The target is a four helix bundle protein from Bacteroidota, or possibly one domain of it: MWPLYLADTKNFFIIARGSVTETMEHLSAAYDEKYIDENELNAGDAKCELVFKLVNGYINYLEKSKAQSK

The starting binder is a nanobody of 125 residues, numbered sequentially along the chain: QVQLQESGGGLVQAGGSLRLSCAASGRTYRIRTMGWFRKAPGKEREFVAAIYWGIGSEYYADSVKGRFAFSRDNAKNTVYLQMNSLKPEDTAVYYCVAADRFSADIYEEDVYNYWGQGTQVTVSS

The two are predicted to dock like this:
Amino acid sequence: MWPLYLADTKNFFIIARGSVTETMEHLSAAYDEKYIDENELNAGDAKCELVFKLVNGYINYLEKSKAQSK
Amino acid sequence: QVQLQESGGGLVQAGGSLRLSCAASGRTYRIRTMGWFRKAPGKEREFVAAIYWGIGSEYYADSVKGRFAFSRDNAKNTVYLQMNSLKPEDTAVYYCVAADRFSADIYEEDVYNYWGQGTQVTVSS
């Protein structure tokens, strides 16, 4: 197994997790400017939570797998 | 800007229960995480519990799991912390906290943008 490949994969998912945070900021701004309504904001936030949990869970899995491979 | 106001603290006998409330006002649609920290005499401020404001995933410190529970009232932008089976070591000032994002570091104070004034909970033996 290639440790550098796993580290690069983990870093990619860390970047993806940060993009979810940026999306939440954009959702708030869109609501402020009346591009979306409350229902659309709430639906977006729910999707962001699901994605965040999946991405973060995979990052934690990779960290656990790395620790176990030593 | 978001403001947080805690209520429901007080004096209670060990084994008893209290229900803390935290009402949010201002730009509350920006809130994505709400939670509670506490500061006990002689201890550092510590994470108690948090909830993501999307589908409602809940997280608890190990010391309170099974005894404390969240609920929320979306219409009033209010969260509640039901504290059961209280122990003297639960004595602390409890702070409501909120963040405008989800974070992997949910246990860290620096994640939270908004802090309430705190409410005293005292558990006598």

The site is a helical surface that includes the target's acidic Asp32, Asp45 and Glu49, basic Lys53, and nonpolar Met24, Leu41 and Phe52. The binder's CDR1 lies by Asp32 and Asp45, CDR2 by Glu49 and Lys53, and CDR3 by Met24 and Phe52. All structures and effects reported here are computed, not measured. Each variant is compared with its parent, the best design so far.

The first variant combines Y29Q, S103T and A104I. In CDR1, Tyr29 packs against the target's Tyr31, Asp32 and Leu41 and hydrogen-bonds to Asp32, while Ser103 and Ala104 in CDR3 only graze the surface. Predicted binding is greatly impaired. No reliable pose emerges; losing the ring may matter, but the substitutions cannot be separated.

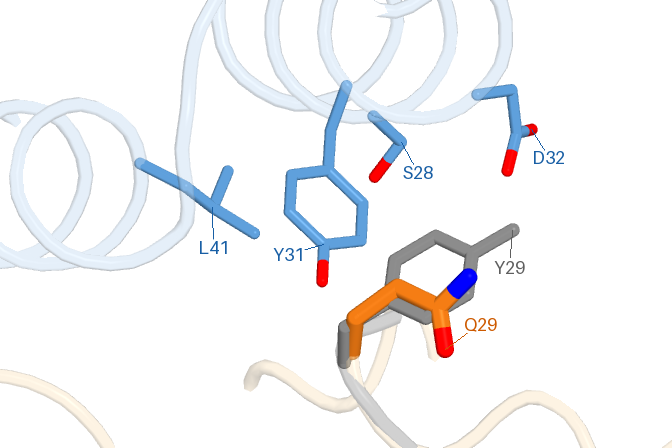
Y29Q laid onto the parent's pose near Tyr31, Asp32 and Leu41, with the old side chain gray, the new one orange and target residues blue. Here and below, any dashes link polar atoms that lie close in one sampled model; the text follows the consensus of the predictions, so the two can differ.

R32F, R101G and S103G come next. The binder's Arg32, in CDR1, forms a salt bridge with Asp45, hydrogen-bonds to Ser28 and the Met24 backbone, and rests on Met24; Arg101, in CDR3, leans on Thr21. So edited, the binder is expected to bind far less strongly. Its placement becomes uncertain, perhaps because polar contacts vanish while two glycines loosen CDR3.

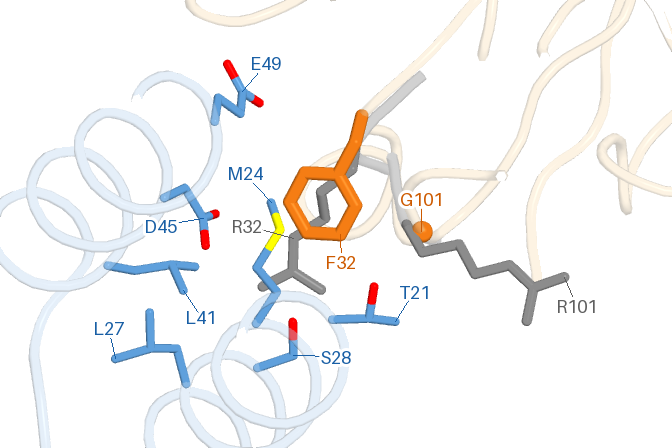
R32F and R101G near the target's Thr21, Met24, Ser28 and Asp45.

R32W replaces the same arginine, and F102I the CDR3 ring that lies against the target's Met24, Cys48, Glu49 and Phe52. The result is a much looser predicted binder, with no dependable pose. Tryptophan cannot form the salt bridge, although isoleucine may share the blame.

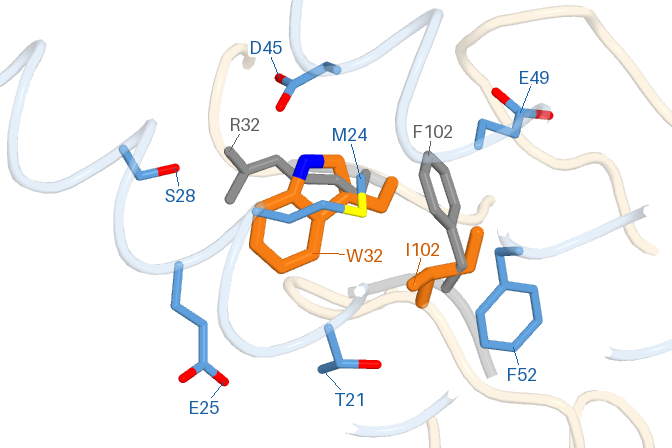
F102I and R32W near the target's Met24, Ser28, Asp45 and Phe52.

G54I adds a branched side chain in CDR2, where Gly54 hydrogen-bonds through its backbone to the target's Glu49. Modelled binding is impaired. The complex is left unresolved, possibly because isoleucine is awkward so close to the helix.

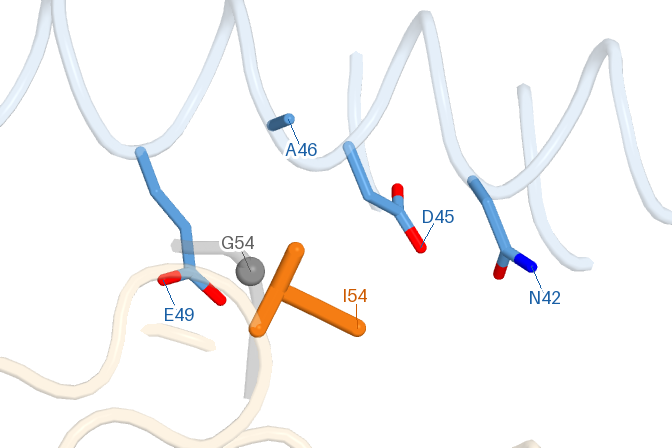
G54I near the target's Asp45, Ala46 and Glu49.

G54A gives that glycine just a methyl group. This binder is predicted to bind more strongly and becomes the parent. Ala54 keeps the backbone bond and now packs against the target's Asp45, Ala46 and Glu49, apparently filling a small gap.

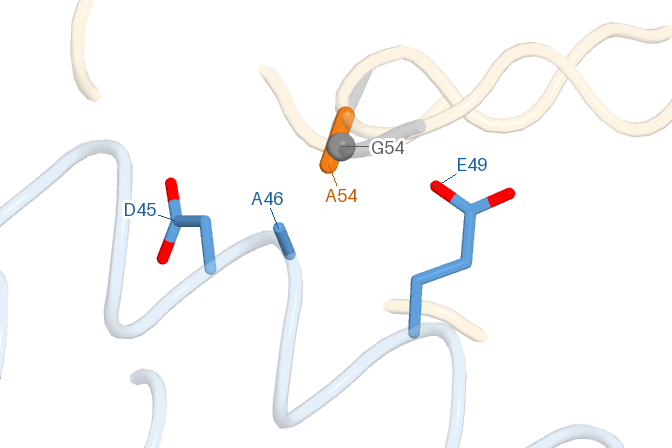
G54A beside the target's Asp45, Ala46 and Glu49.

R32E reverses the charge of the binder residue paired with Asp45. The variant is computed to be a far looser binder. No credible pose remains, and repulsion between the new glutamate and Asp45 is a likely cause.

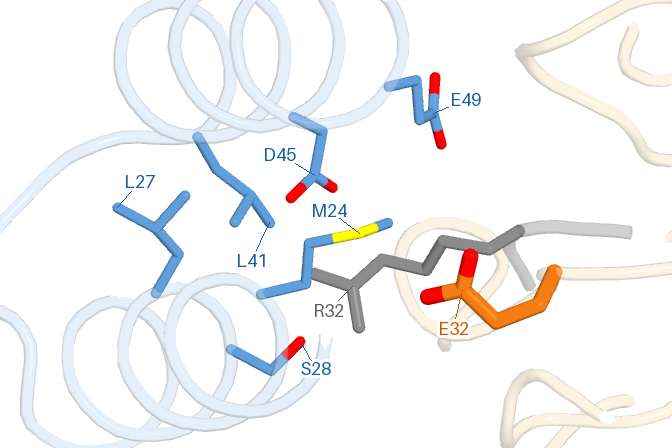
R32E near the target's Met24, Ser28 and Asp45.

Y29F removes the hydroxyl from the tyrosine bonded to the target's Asp32. It comes with S57W in CDR2, where Ser57 hydrogen-bonds to Glu49 and Lys53. Predicted binding drops steeply, and the binder finds no definite position. Lost hydrogen bonds at either site, or tryptophan's bulk, could be responsible.

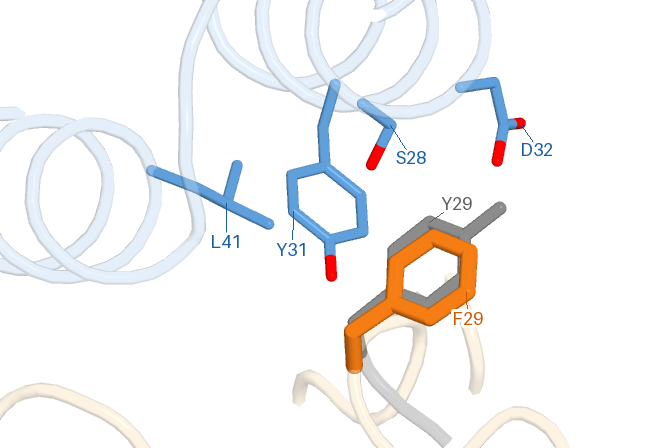
Y29F near the target's Tyr31, Asp32 and Leu41.

G56E alters a CDR2 glycine whose backbone bonds to Glu49, and F102L replaces the ring between Met24 and Phe52. The binder is expected to bind less strongly. Glu56 makes no lasting contact, and Leu102 keeps the ring's partners except Cys48. The binder's Ile55 gains contact with Lys53, but Tyr52 loses its packing on Glu49 and Lys53, and Ser57 its backbone bond. An acid near Glu49 may be unsettling CDR2.

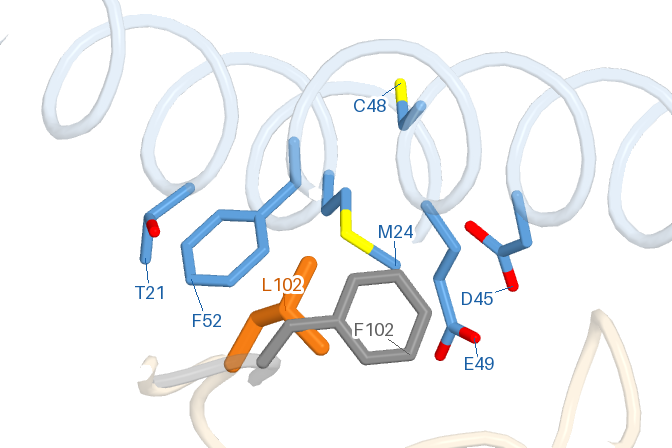
F102L among the target's Met24, Cys48, Glu49 and Phe52.

R32Y again replaces the partner of Asp45, while I55V shortens a CDR2 residue that packs against Ala46, Glu49 and Leu50. This is a much looser predicted binder, lacking a trustworthy pose. Every aromatic tried at position 32 has accompanied a large loss, though always alongside other substitutions.

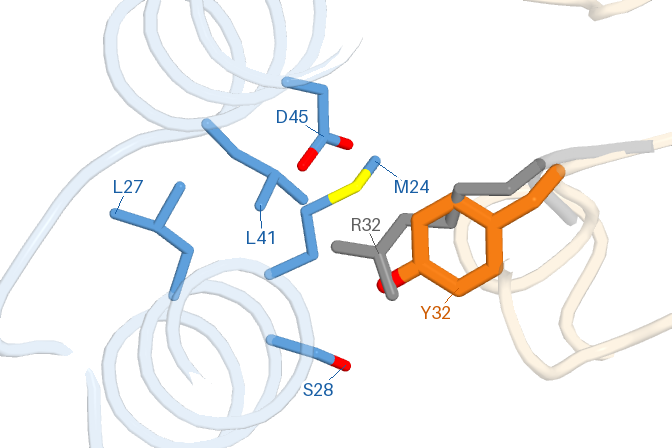
R32Y near the target's Met24, Ser28 and Asp45.

A54Y puts a large ring where the methyl group meets Asp45, Ala46 and Glu49. Computed binding is severely impaired. The pose is uncertain, which suggests that tyrosine is hard to accommodate here in this parent.

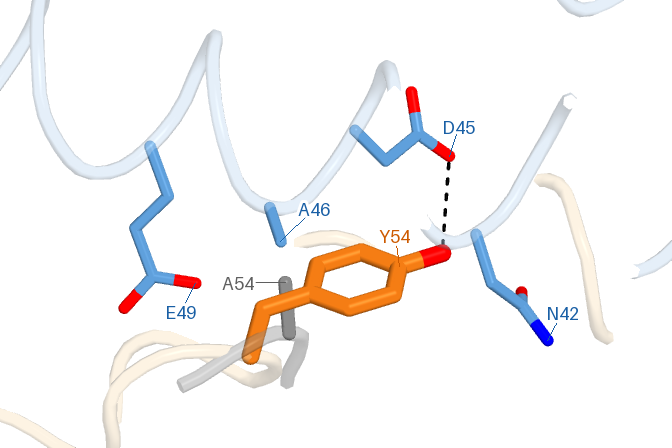
A54Y near the target's Asn42, Asp45, Ala46 and Glu49.

R101P replaces the CDR3 arginine resting on Thr21. The binder is predicted to bind far less strongly, with no convincing placement. That contact alone hardly explains the loss; proline may distort the loop, or the positive charge may matter on this acidic surface.

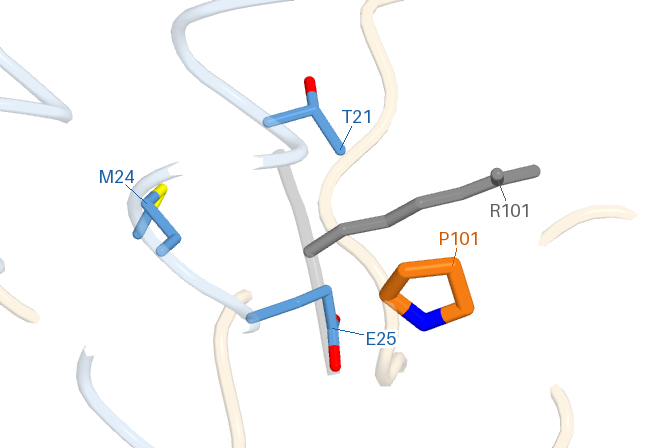
R101P near the target's Thr21, Met24 and Glu25.

S57G removes the hydroxyl serving Glu49 and Lys53, while Y59K and S103T alter residues that merely brush Lys53 and Phe52, respectively. The variant is a far looser binder by prediction and has no settled pose. Lost hydrogen bonds, or a new lysine near the target's Lys53, could contribute.

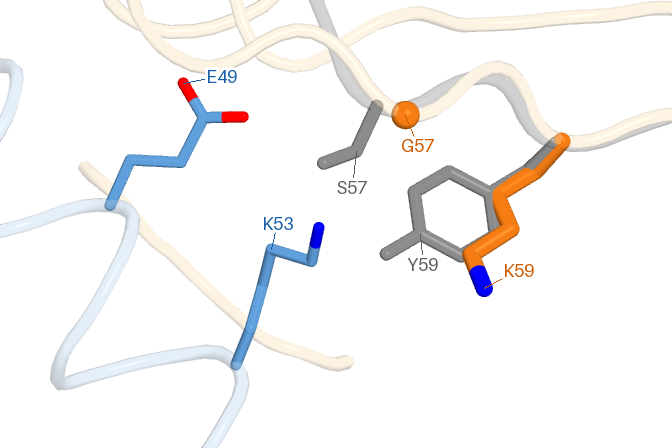
S57G and Y59K laid onto the parent's pose near the target's Glu49 and Lys53.

I55L reshapes the side chain against Ala46, Glu49 and Leu50, and I106Y changes a CDR3 residue with no persistent target contact. Predicted binding is improved, and both substitutions are carried forward. Leu55 keeps the same partners, Tyr106 still makes no lasting contact, and Gly56 loses its bond to Glu49. These contacts do not explain the gain.

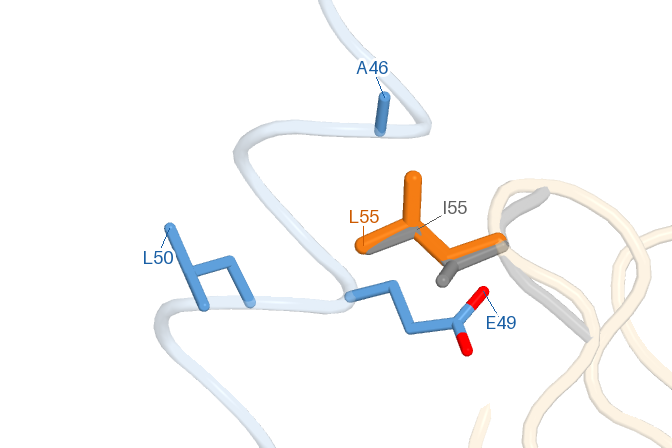
I55L against the target's Ala46, Glu49 and Leu50.

Y29I replaces the ring by Tyr31, Asp32 and Leu41, while A54Y again enlarges the alanine by Asp45. The binder is expected to bind less strongly. Ile29 touches Glu38 and Leu41 but loses Tyr31 and Asp32. Tyr54 does find room here, hydrogen-bonding to Asn42 and Asp45, yet Leu55 loses Ala46 and Ser57 its bonds to Glu49. The new contacts seem not to repay those lost.

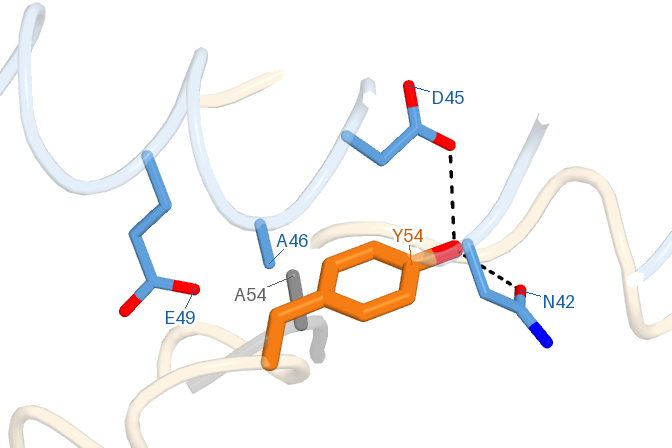
A54Y beside the target's Asn42, Asp45, Ala46 and Glu49.

Y29H changes the same CDR1 tyrosine, and F102L again replaces the ring between Met24 and Phe52. The result is a tighter predicted binder, which becomes the parent. His29 retains the Asp32 hydrogen bond and packs against Tyr31 and Leu41, plausibly because it too is a polar ring. Leu102 gives up Cys48, and Ser57 its backbone bond. Neither substitution can be credited alone, but leucine's acceptance here points toward G56E in the earlier loss.

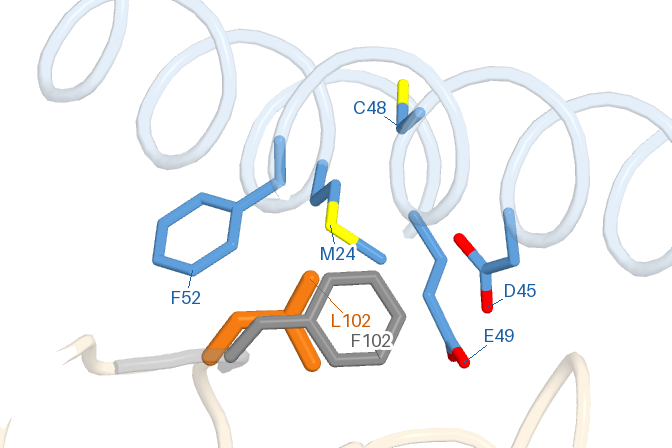
F102L among the target's Met24, Glu49 and Phe52.

R32K, W53M and S57T alter the arginine paired with Asp45, a CDR2 tryptophan skimming Glu49, and the serine bonded to Lys53. Modelled binding is improved, and all three are kept. Lys32 preserves the salt bridge and the Ser28 bond, though not the bond to Met24's backbone. Met53 stays peripheral, and Thr57 hydrogen-bonds to both Glu49 and Lys53. Tyr52 loses contact with Lys53, and Ala54 with Ala46. Conserving the charge and hydroxyl probably helps, but individual contributions are unresolved.

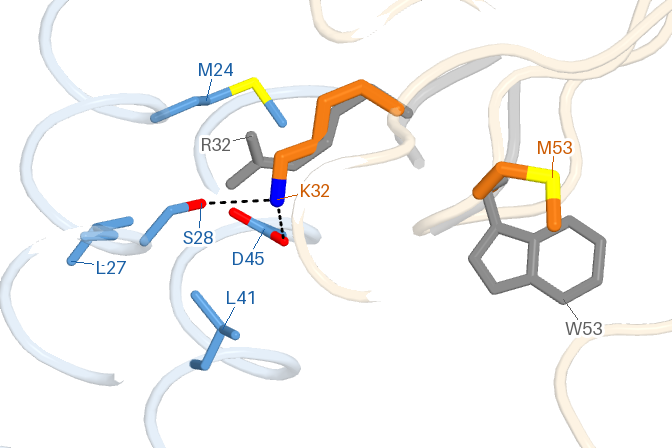
R32K and W53M, with the target's Met24, Ser28 and Asp45.

This variant is the best overall, with a confidently modelled interface and far stronger predicted binding than the start. It carries Y29H, R32K, W53M, G54A, I55L, S57T, F102L and I106Y: QVQLQESGGGLVQAGGSLRLSCAASGRTHRIKTMGWFRKAPGKEREFVAAIYMALGTEYYADSVKGRFAFSRDNAKNTVYLQMNSLKPEDTAVYYCVAADRLSADYYEEDVYNYWGQGTQVTVSS

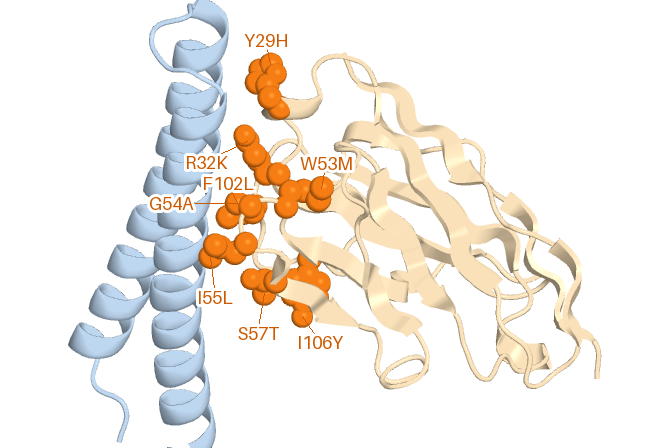
The final complex, with the target pale blue, the binder pale orange and side chains that differ from the start as orange spheres.

The predictions favor a binder that meets this target's acids with positive charge: lysine or arginine at position 32 for Asp45, Arg27 and Arg30 for the target's Asp32, and Arg101 for Glu25. Position 29 suits a hydrogen-bonding ring, histidine or tyrosine. Around the target's Glu49, CDR2 does best with alanine at 54, leucine at 55 and a small hydroxyl side chain at 57 that also reaches Lys53. The binder's Tyr52 and a leucine or phenylalanine at 102 cover Phe52, with the latter position also packing against Met24.

The predictions disfavor an acid at 32, bulk at 54 and proline at 101. On the weaker evidence of combined substitutions, they also disfavor aromatics at 32, an acid at 56 and the loss of side-chain hydrogen bonding at 29 or 57.